Researcher: The target is an FHA domain-containing protein from Phycisphaerae: MATLLIVEGPASGRSFALGYHPKVLVGRDEYCSFQVTDDQVSRRHLQIRHAESELRHYARDAGSANGVYLNDERLADAEERVLKEGDMIRIGQTVIMYHLGDSAAAESALKGLRAKGERRRGTIAMDEREG

The starting antibody Fv is: VH: EVKLEESGGGLVQPGGSMKLSCATSGFTKKLKAIDWVRQSPEKGLEWVAEIEVDTDNSATYYAESVKGRFTISRDDSKRRVYLQMNTLRAEDTGIYYCTGQGKPPSVFAYWGQGTLVTVSA VL: DVVMTQTPLSLPVSLGNQASISCRSSQSDVFGNVNNVLHWYLQKPGQSPKLLIYKVSNRASGVPDRFSGSGSGTDFTLKISRVEAEDLGVYFCSQLDLTTITFGSGTKLEIK

Modelled complex:
């Protein structure tokens, strides 16, 4: 059971359980499975597909204006990329962490990442991750 | 009141190009997206393309049948949305409507009168 | 891609009788916590289509209450309780699937 947790941006702290849904849409539109209130996020921005036979999720840019960035790398048009534990997805001003676990586990994982950022820099760095 | 008016249709040969225009007027702050929908006797209504108009970002979406051939764009200074159609095929023949979406998602609340595109040798 | 199948393709009806139009989607429009972006349009002869019902069951402004929509999952129905001459035309359903919008094949409502 995987969770999307917003770790940066206007909607920071919100989460969405991916569950068994074959497709999840993230964006500003109320149609989206995970609606995000961010002016730089498109109405239909990010698609998460569940490959049940593989027990994996894939990210794709759904036609966004500002792009989808997976660990700071922009996804190409039509590119699908497998999601891994702790991956950071940026859409607009919003950063989403992919976590294998429920929302409570995702919040605990984020807390650990922030603590690592603080020790390394002496500040919180929301856009960096331990590889 | 949102009003939409299409123009630019006509006769074109297969493989040719054509650019449609949709003039928008009235209370356009209600608009969140502009779409092109086409109609033919064989296929009925077919959604073609969409562009967001409620932000400076212009996310675009296309039907699979037109990807790579058609480009939707907007020019806010002229209050127009365009559909550039390249590599036209006979199956692209139809009446092309400019449509507008408001608050409810994917709901075409506003329709123009349509412009005829005929792709024929 | 989603395929929207409408039945019947042609529906002759006597004025004053009930009409029922079916729209079936080849796959569900449920994504996560979002349900049913299924809409209905009426195209009267010589006119552009006009919104009739949105989000399965909500009538658009000015639409008489003799029109009602229902359904869930993949099966949806539009009912007209007492058909009037002004109701004649072609009815289309539509669905949003992720980034694409698909229309049904249309049902022509005509006088029997």
């Amino acid at each position: 059971m995987a969770t999307l947790l917003i770790v940066e941006g206007p909607a920071s702290g919100r989460s969405f359980a991916l569950g068994y849904h074959p497709k999840v849409l993230v964006g500003r539109d109320e149609y989206c499975s995970f609606q995000v209130t961010d002016d730089q996020v498109s109405r239909r921005h990010l698609q998460i597909r569940h490959a049940e036979s593989e027990l994996r999720h894939y990210a794709r840019d759904a036609g966004s204006a500002n792009g989808v960035y997976l660990n700071d790398e922009r996804l190409a048009d039509a590119e699908e990329r497998v999601l891994k534990e702790g991956d950071m997805i940026r859409i607009g001003q919003t950063v989403i962490m992919y976590h294998l676990g429920d929302s409570a586990a995702a919040e605990s994982a984020l807390k650990g990442l922030r603590a690592k950022g603080e020790r390394r820099r002496g500040t919180i760095a929301m856009d960096e991750r331990e590889g | 009141e949102v009003k939409l008016e299409e123009s630019g249709g006509g006769l074109v040969q297969p493989g040719g190009s054509m650019k449609l225009s949709c003039a928008t007027s009235g209370f356009t702050k209600k608009l969140k997206a502009i779409d092109w929908v086409r109609q033919s006797p064989e296929k009925g209504l077919e959604w073609v393309a969409e562009i967001e108009v409620d932000t400076d970002n212009s996310a675009t979406y296309y039907a699979e049948s037109v990807k790579g051939r058609f480009t939707i764009s907007r020019d806010d200074s002229k209050r127009r949305v365009y559909l550039q159609m390249n590599t036209l095929r006979a199956e692209d023949t139809g009446i092309y409507y400019c449509t507008g979406q408001g608050k409810p998602p994917s709901v075409f609340a506003y329709w123009g009168q349509g412009t005829l595109v005929t792709v024929s040798a | 891609d989603v395929v929207m199948t409408q039945t019947p393709l042609s529906l002759p009806v006597s004025l004053g009788n009930q009409a029922s139009i079916s729209c079936r989607s080849s796959q569900s429009d449920v994504f996560g916590n979002v349900n049913n972006v299924l809409h209905w349009y009426l195209q009267k002869p010589g006119q552009s289509p006009k919104l009739l019902i949105y989000k399965v069951s909500n009538r658009a402004s000015g639409v008489p209450d003799r029109f009602s929509g229902s359904g869930s999952g993949t099966d949806f129905t539009l009912k007209i309780s007492r058909v009037e001459a002004e109701d004649l035309g072609v009815y289309f359903c539509s669905q949003l699937d992720l980034t694409t919008i698909t229309f049904g094949s249309g049902t022509k409502l005509e006088i029997k």

Modeller: Every structure and binding outcome here is computed, not measured.

Researcher: Numbering sequentially along each chain, what does light-chain Asp97Leu in CDR-L3 do?

Modeller: Predicted binding is about the same. Asp97 has no steady contact, and leucine only grazes target Tyr31, offering little hydrophobic burial. Neighbouring light-chain Leu98 also loses its packing on target Leu25. The starting design stays.

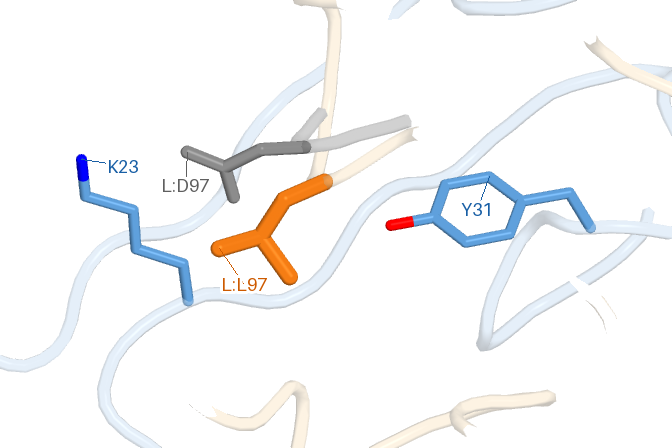
Light-chain Asp97Leu near target Lys23 and Tyr31, with the old side chain gray, the new one orange and target residues blue. Here and below, any dashes link polar atoms that lie close in one sampled model; some don't hold up in repeat predictions, and the text doesn't count them.

Researcher: And light-chain Leu98Phe, next door?

Modeller: It makes no real difference to predicted binding. Both side chains rest against Lys23, Leu25 and Gln47 on the target's strands, so the ring seems to fit without adding anything. Leucine stays.

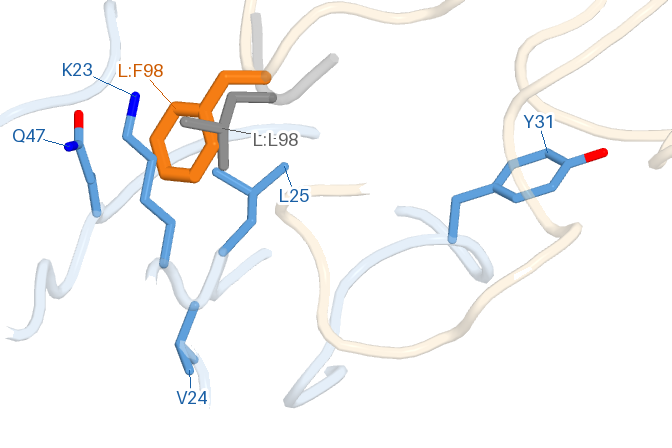
Light-chain Leu98Phe with target Lys23, Leu25 and Gln47.

Researcher: What about heavy-chain Ala33Asp + Ser106Phe, in CDR-H1 and CDR-H3?

Modeller: That variant is a poorer predicted binder. Ala33 only brushes target Arg43, and Ser106 has no steady contact. The variant cannot be placed reliably on the target, so contacts don't explain the drop.

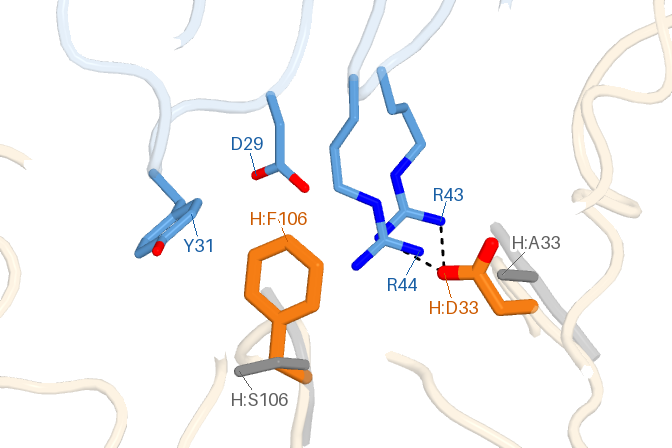
Heavy-chain Ala33Asp + Ser106Phe with target Asp29, Tyr31, Arg43 and Arg44.

Researcher: Heavy-chain Glu52His in CDR-H2 + light-chain Leu96Trp in CDR-L3?

Modeller: A far poorer predicted binder, with no dependable binding geometry. Glu52 forms a salt bridge with target Arg28, packs against Ser42 and Arg43, and hydrogen-bonds to the Arg43 backbone. Leu96 lies against target Tyr31 and Arg44. Lost negative charge, added bulk or both could be responsible.

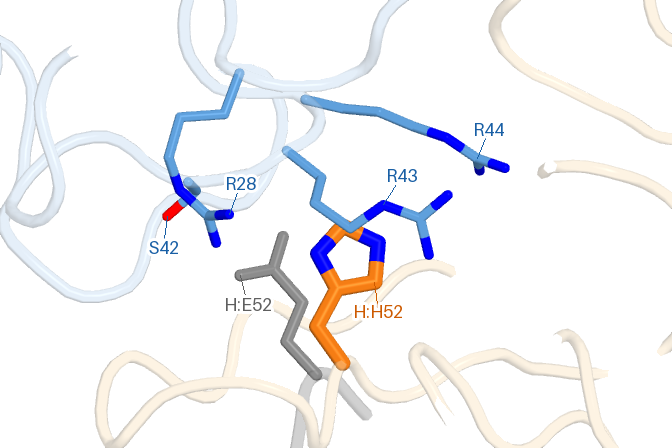
Heavy-chain Glu52His with target Arg28, Ser42, Arg43 and Arg44.

Researcher: How does light-chain Leu98Met fare?

Modeller: It is a better predicted binder and becomes the best design so far. Methionine meets the same target Lys23, Leu25 and Gln47, so the contacts alone don't explain the gain. Its flexible, unbranched chain may fit that surface better than leucine or phenylalanine.

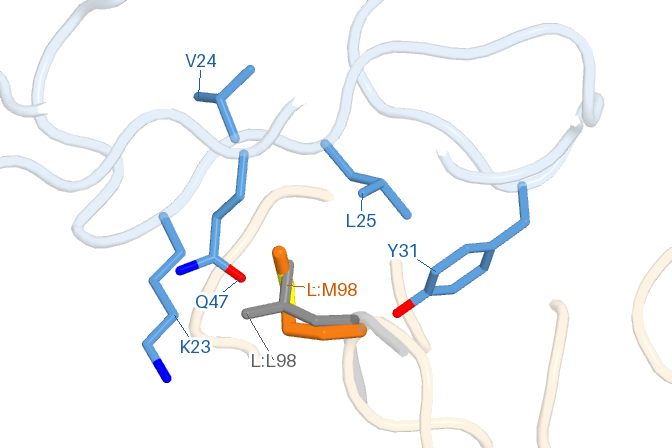
Light-chain Leu98Met with target Lys23, Leu25 and Gln47.

Researcher: With Met98 carried forward, what does heavy-chain Pro105Lys in CDR-H3 do?

Modeller: It gives a poorer predicted binder. Proline packs against target Glu30, while lysine only skims Glu30 and Tyr31 and forms no salt bridge. Proline's rigidity may help hold the loop in place, and it stays.

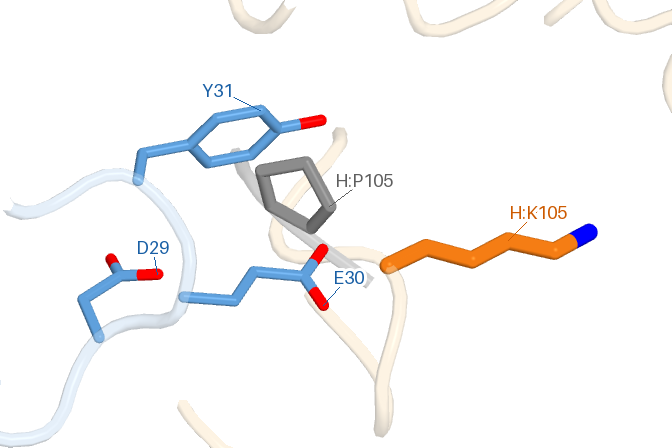
Heavy-chain Pro105Lys with target Asp29, Glu30 and Tyr31.

Researcher: And light-chain Phe31Arg + Val37Ala, both in CDR-L1?

Modeller: Predicted binding holds level. Phe31 leans on target Lys23, whereas arginine leans on target Tyr31, and Ala37 keeps valine's contact with that tyrosine. The loop appears to tolerate the exchange, but neither mutation is kept.

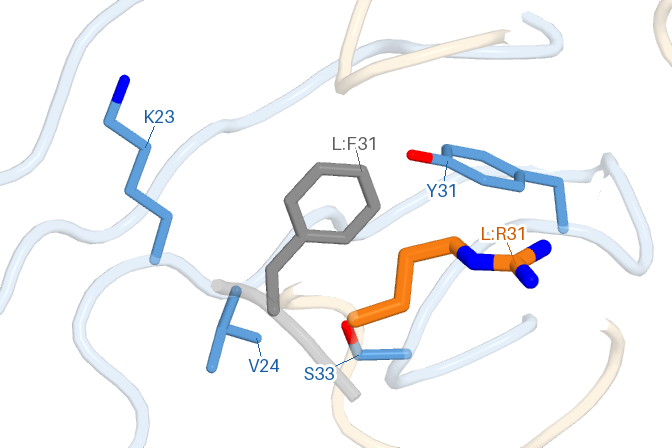
Light-chain Phe31Arg with target Lys23, Tyr31 and Ser33.

Researcher: Light-chain Asp29Asn in CDR-L1 + Thr99Ser in CDR-L3?

Modeller: Essentially unchanged as a predicted binder, so neither is adopted. Position 29 makes no steady contact either way. Ser99 keeps the backbone hydrogen bond to target Arg44 but loses threonine's packing on Arg44 and Ala62. Elsewhere, heavy-chain Ser106 gains contact with target Tyr31, while light-chain Lys55 loses its salt bridge to target Glu30.

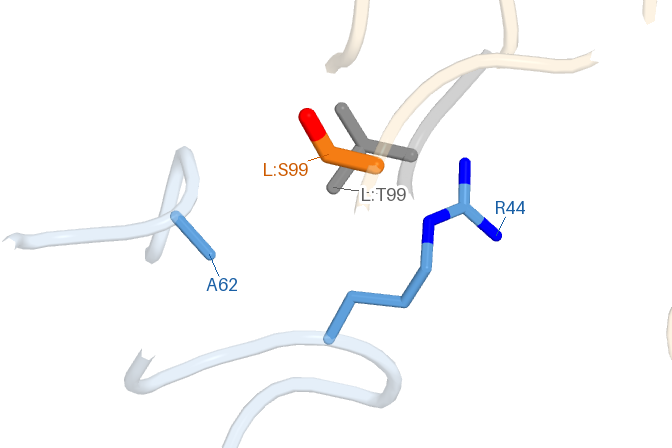
Light-chain Thr99Ser with target Arg44 and Ala62.

Researcher: What about heavy-chain Glu50Pro in CDR-H2 + light-chain Leu96Tyr?

Modeller: The result is a much poorer predicted binder, with no trustworthy placement. Glu50 forms salt bridges with target Arg43 and Arg44, which proline cannot do. Tyrosine might also crowd Leu96's space beside target Tyr31 and Arg44. The two effects can't be separated.

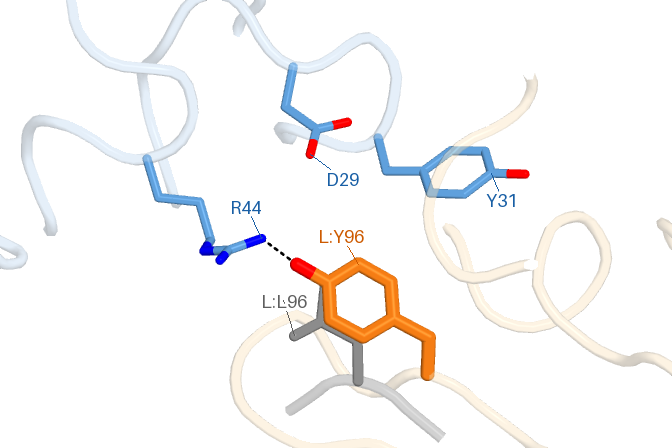
Light-chain Leu96Tyr with target Asp29, Tyr31 and Arg44.

Researcher: And heavy-chain Asp54Ser in CDR-H2 + light-chain Leu96Arg?

Modeller: This too is a far poorer predicted binder, and its position is uncertain. Serine cannot replace Asp54's salt bridge to target Arg28, and Arg96 would bring positive charge near target Arg44. Each Leu96 replacement also comes with the loss of a heavy-chain acid, so leucine's own importance remains unresolved.

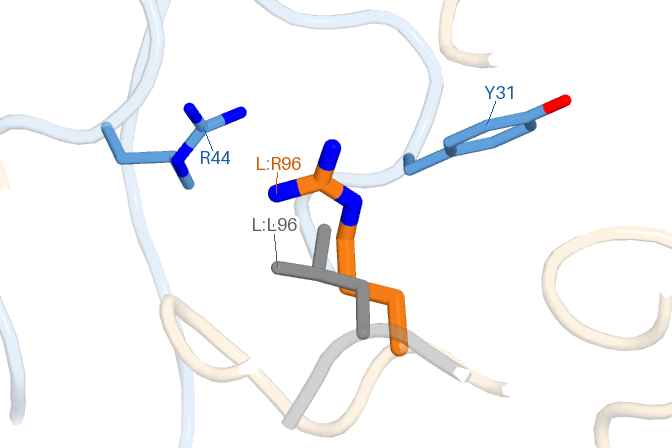
Light-chain Leu96Arg with target Tyr31 and Arg44.

Researcher: Heavy-chain Thr55Val in CDR-H2 + Pro104Lys in CDR-H3?

Modeller: Together they make a better predicted binder, now the best design so far. Before and after, position 55 only grazes target Arg28 and Asp39, and position 104 only grazes target Glu30. Lysine might benefit from that nearby acid, but the contacts don't account for the gain or say which mutation supplies it.

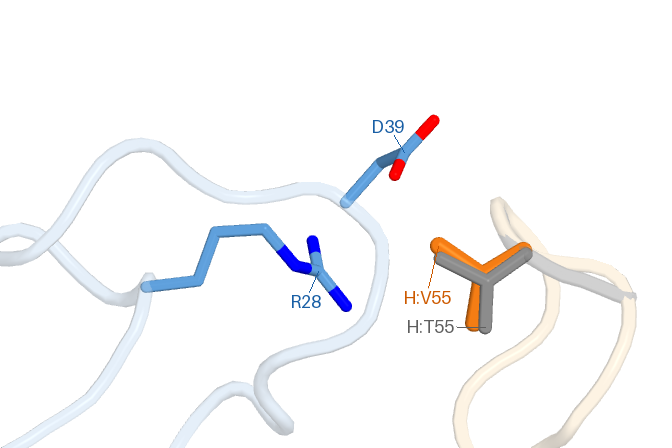
Heavy-chain Thr55Val with target Arg28 and Asp39.

Researcher: Keeping both, what does heavy-chain Glu52Gly do?

Modeller: The variant is a poorer predicted binder. Glycine gives up the salt bridge to target Arg28, the packing and the hydrogen bond, leaving a faint touch on Arg43. Heavy-chain Asn57 also trades target Ala65 and Asn66 for the Val41 backbone. This suggests that glutamate both pairs a charge and steadies its loop, and it stays.

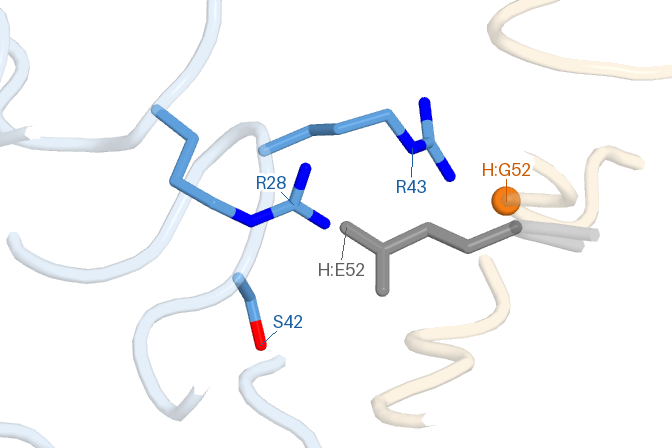
Heavy-chain Glu52Gly with target Arg28, Ser42 and Arg43.

Researcher: How about heavy-chain Ala59Tyr in CDR-H2 + light-chain Phe31Leu?

Modeller: A much poorer predicted binder, lacking any reliable arrangement on the target. Ala59 sits against target Ser64, and Phe31 by now rests on target Tyr31 and Ser33. Tyrosine may be too large for alanine's place, especially as position 31 accepts arginine in an earlier variant, but neither mutation is isolated.

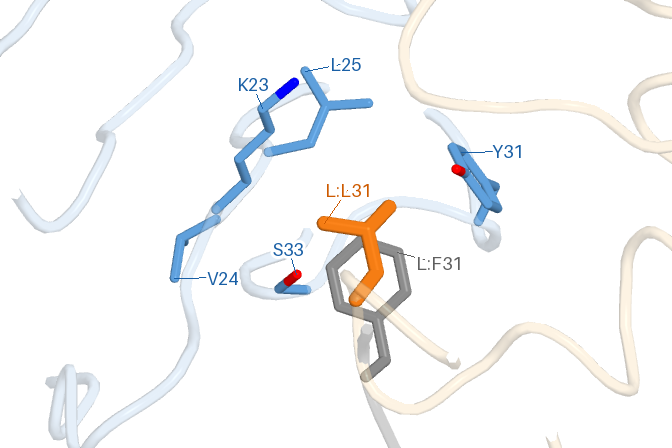
Light-chain Phe31Leu with target Lys23, Leu25, Tyr31 and Ser33.

Researcher: And heavy-chain Val55Thr + light-chain Met98Gly?

Modeller: That pair yields a poorer predicted binder and is dropped. Position 55 stays peripheral. Gly98 keeps the backbone hydrogen bonds to target Tyr31 and Arg44 but loses all packing on Lys23, Leu25 and Gln47. Uncovering that patch is a plausible cause, though restoring threonine may contribute.

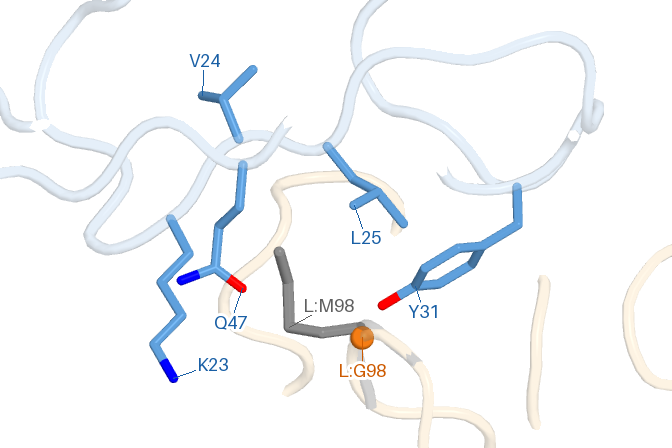
Light-chain Met98Gly with target Lys23, Leu25, Tyr31 and Gln47.

Researcher: What does heavy-chain Lys32Ser in CDR-H1 do?

Modeller: It produces a better predicted binder and is carried forward. Lysine hardly reaches target Arg43, whereas serine hydrogen-bonds to it, and heavy-chain Ala33 now packs against it too. In CDR-H3, Ser106 gains hydrogen bonds to target Asp29 and Glu30 as Pro105 loses its packing. Replacing a positive charge beside arginine with a small polar group probably helps.

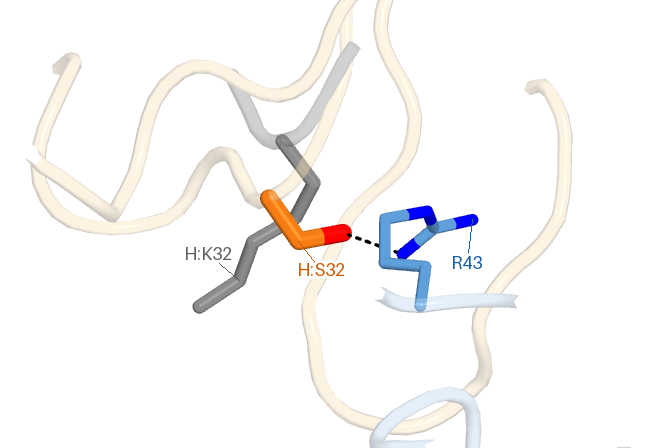
Heavy-chain Lys32Ser with target Arg43.

Researcher: On that background, light-chain Thr99Ser by itself?

Modeller: Predicted binding barely moves. The backbone hydrogen bond to target Arg44 survives and the packing on Ala62 goes, so threonine's methyl group seems dispensable. Threonine nevertheless stays.

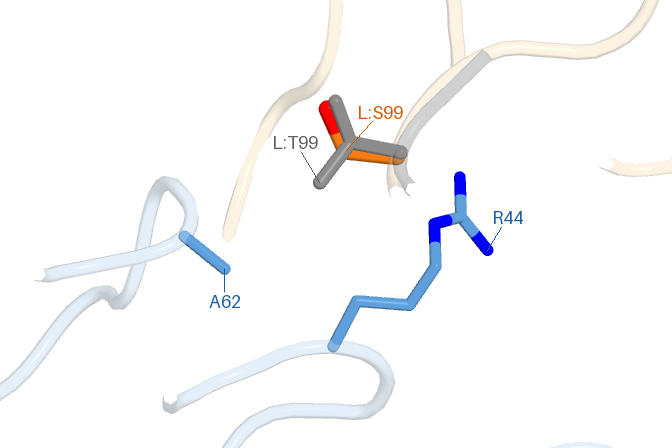
Light-chain Thr99Ser with target Arg44 and Ala62.

Researcher: And light-chain Asn36Asp in CDR-L1?

Modeller: It is neither a better nor a poorer predicted binder. Both residues only brush target Tyr31, and the new charge finds no partner. Asparagine remains.

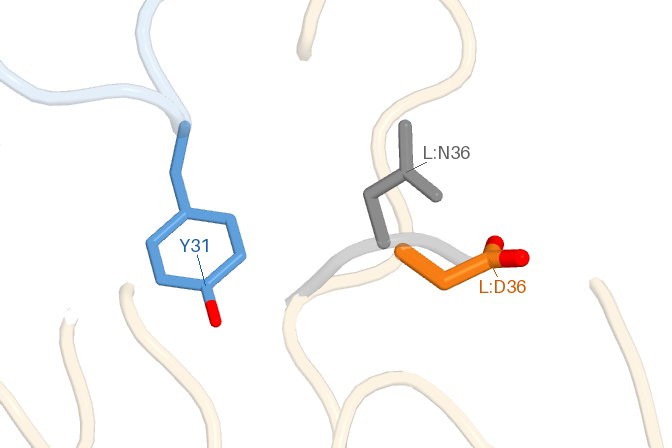
Light-chain Asn36Asp with target Tyr31.

Researcher: Which design is best overall?

Modeller: The one with heavy-chain Lys32Ser + Thr55Val + Pro104Lys and light-chain Leu98Met. It is a far better predicted binder than the start, with a confidently modelled interface: VH: EVKLEESGGGLVQPGGSMKLSCATSGFTKKLSAIDWVRQSPEKGLEWVAEIEVDVDNSATYYAESVKGRFTISRDDSKRRVYLQMNTLRAEDTGIYYCTGQGKKPSVFAYWGQGTLVTVSA VL: DVVMTQTPLSLPVSLGNQASISCRSSQSDVFGNVNNVLHWYLQKPGQSPKLLIYKVSNRASGVPDRFSGSGSGTDFTLKISRVEAEDLGVYFCSQLDMTTITFGSGTKLEIK

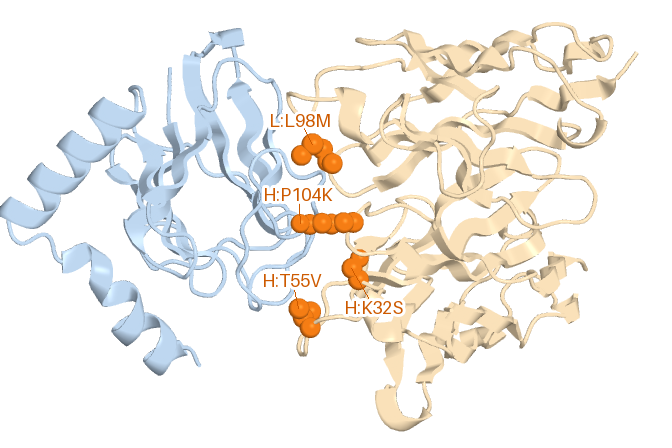
The final complex, with the target pale blue, the binder pale orange and side chains that differ from the start as orange spheres.

Researcher: What does this target want from a binder?

Modeller: The predictions favor acidic and polar partners for its arginines. Heavy-chain Glu50 pairs with target Arg43 and Arg44, and Glu52 and Asp54 with Arg28, though only Glu52 is tested alone. Target Arg43 also takes hydrogen bonds from heavy-chain Ser32, Gln101 and Ser106.

They favor a flexible hydrophobic side chain at light-chain 98, covering target Lys23, Leu25 and Gln47, with methionine ahead of leucine and, indirectly, phenylalanine. Target Tyr31 is surrounded by heavy-chain Val107 and light-chain Val37, His39 and Lys55, and that lysine also pairs with target Glu30. Heavy-chain Val55 and Lys104 are favored as a pair, while light-chain 36, 97 and 99 tolerate the replacements tried.

They disfavor removing the CDR-H2 acids, or placing lysine at heavy-chain 32 or 105. Large side chains at light-chain 96 and heavy-chain 59 and 106 also look risky, although that evidence comes only from paired mutations.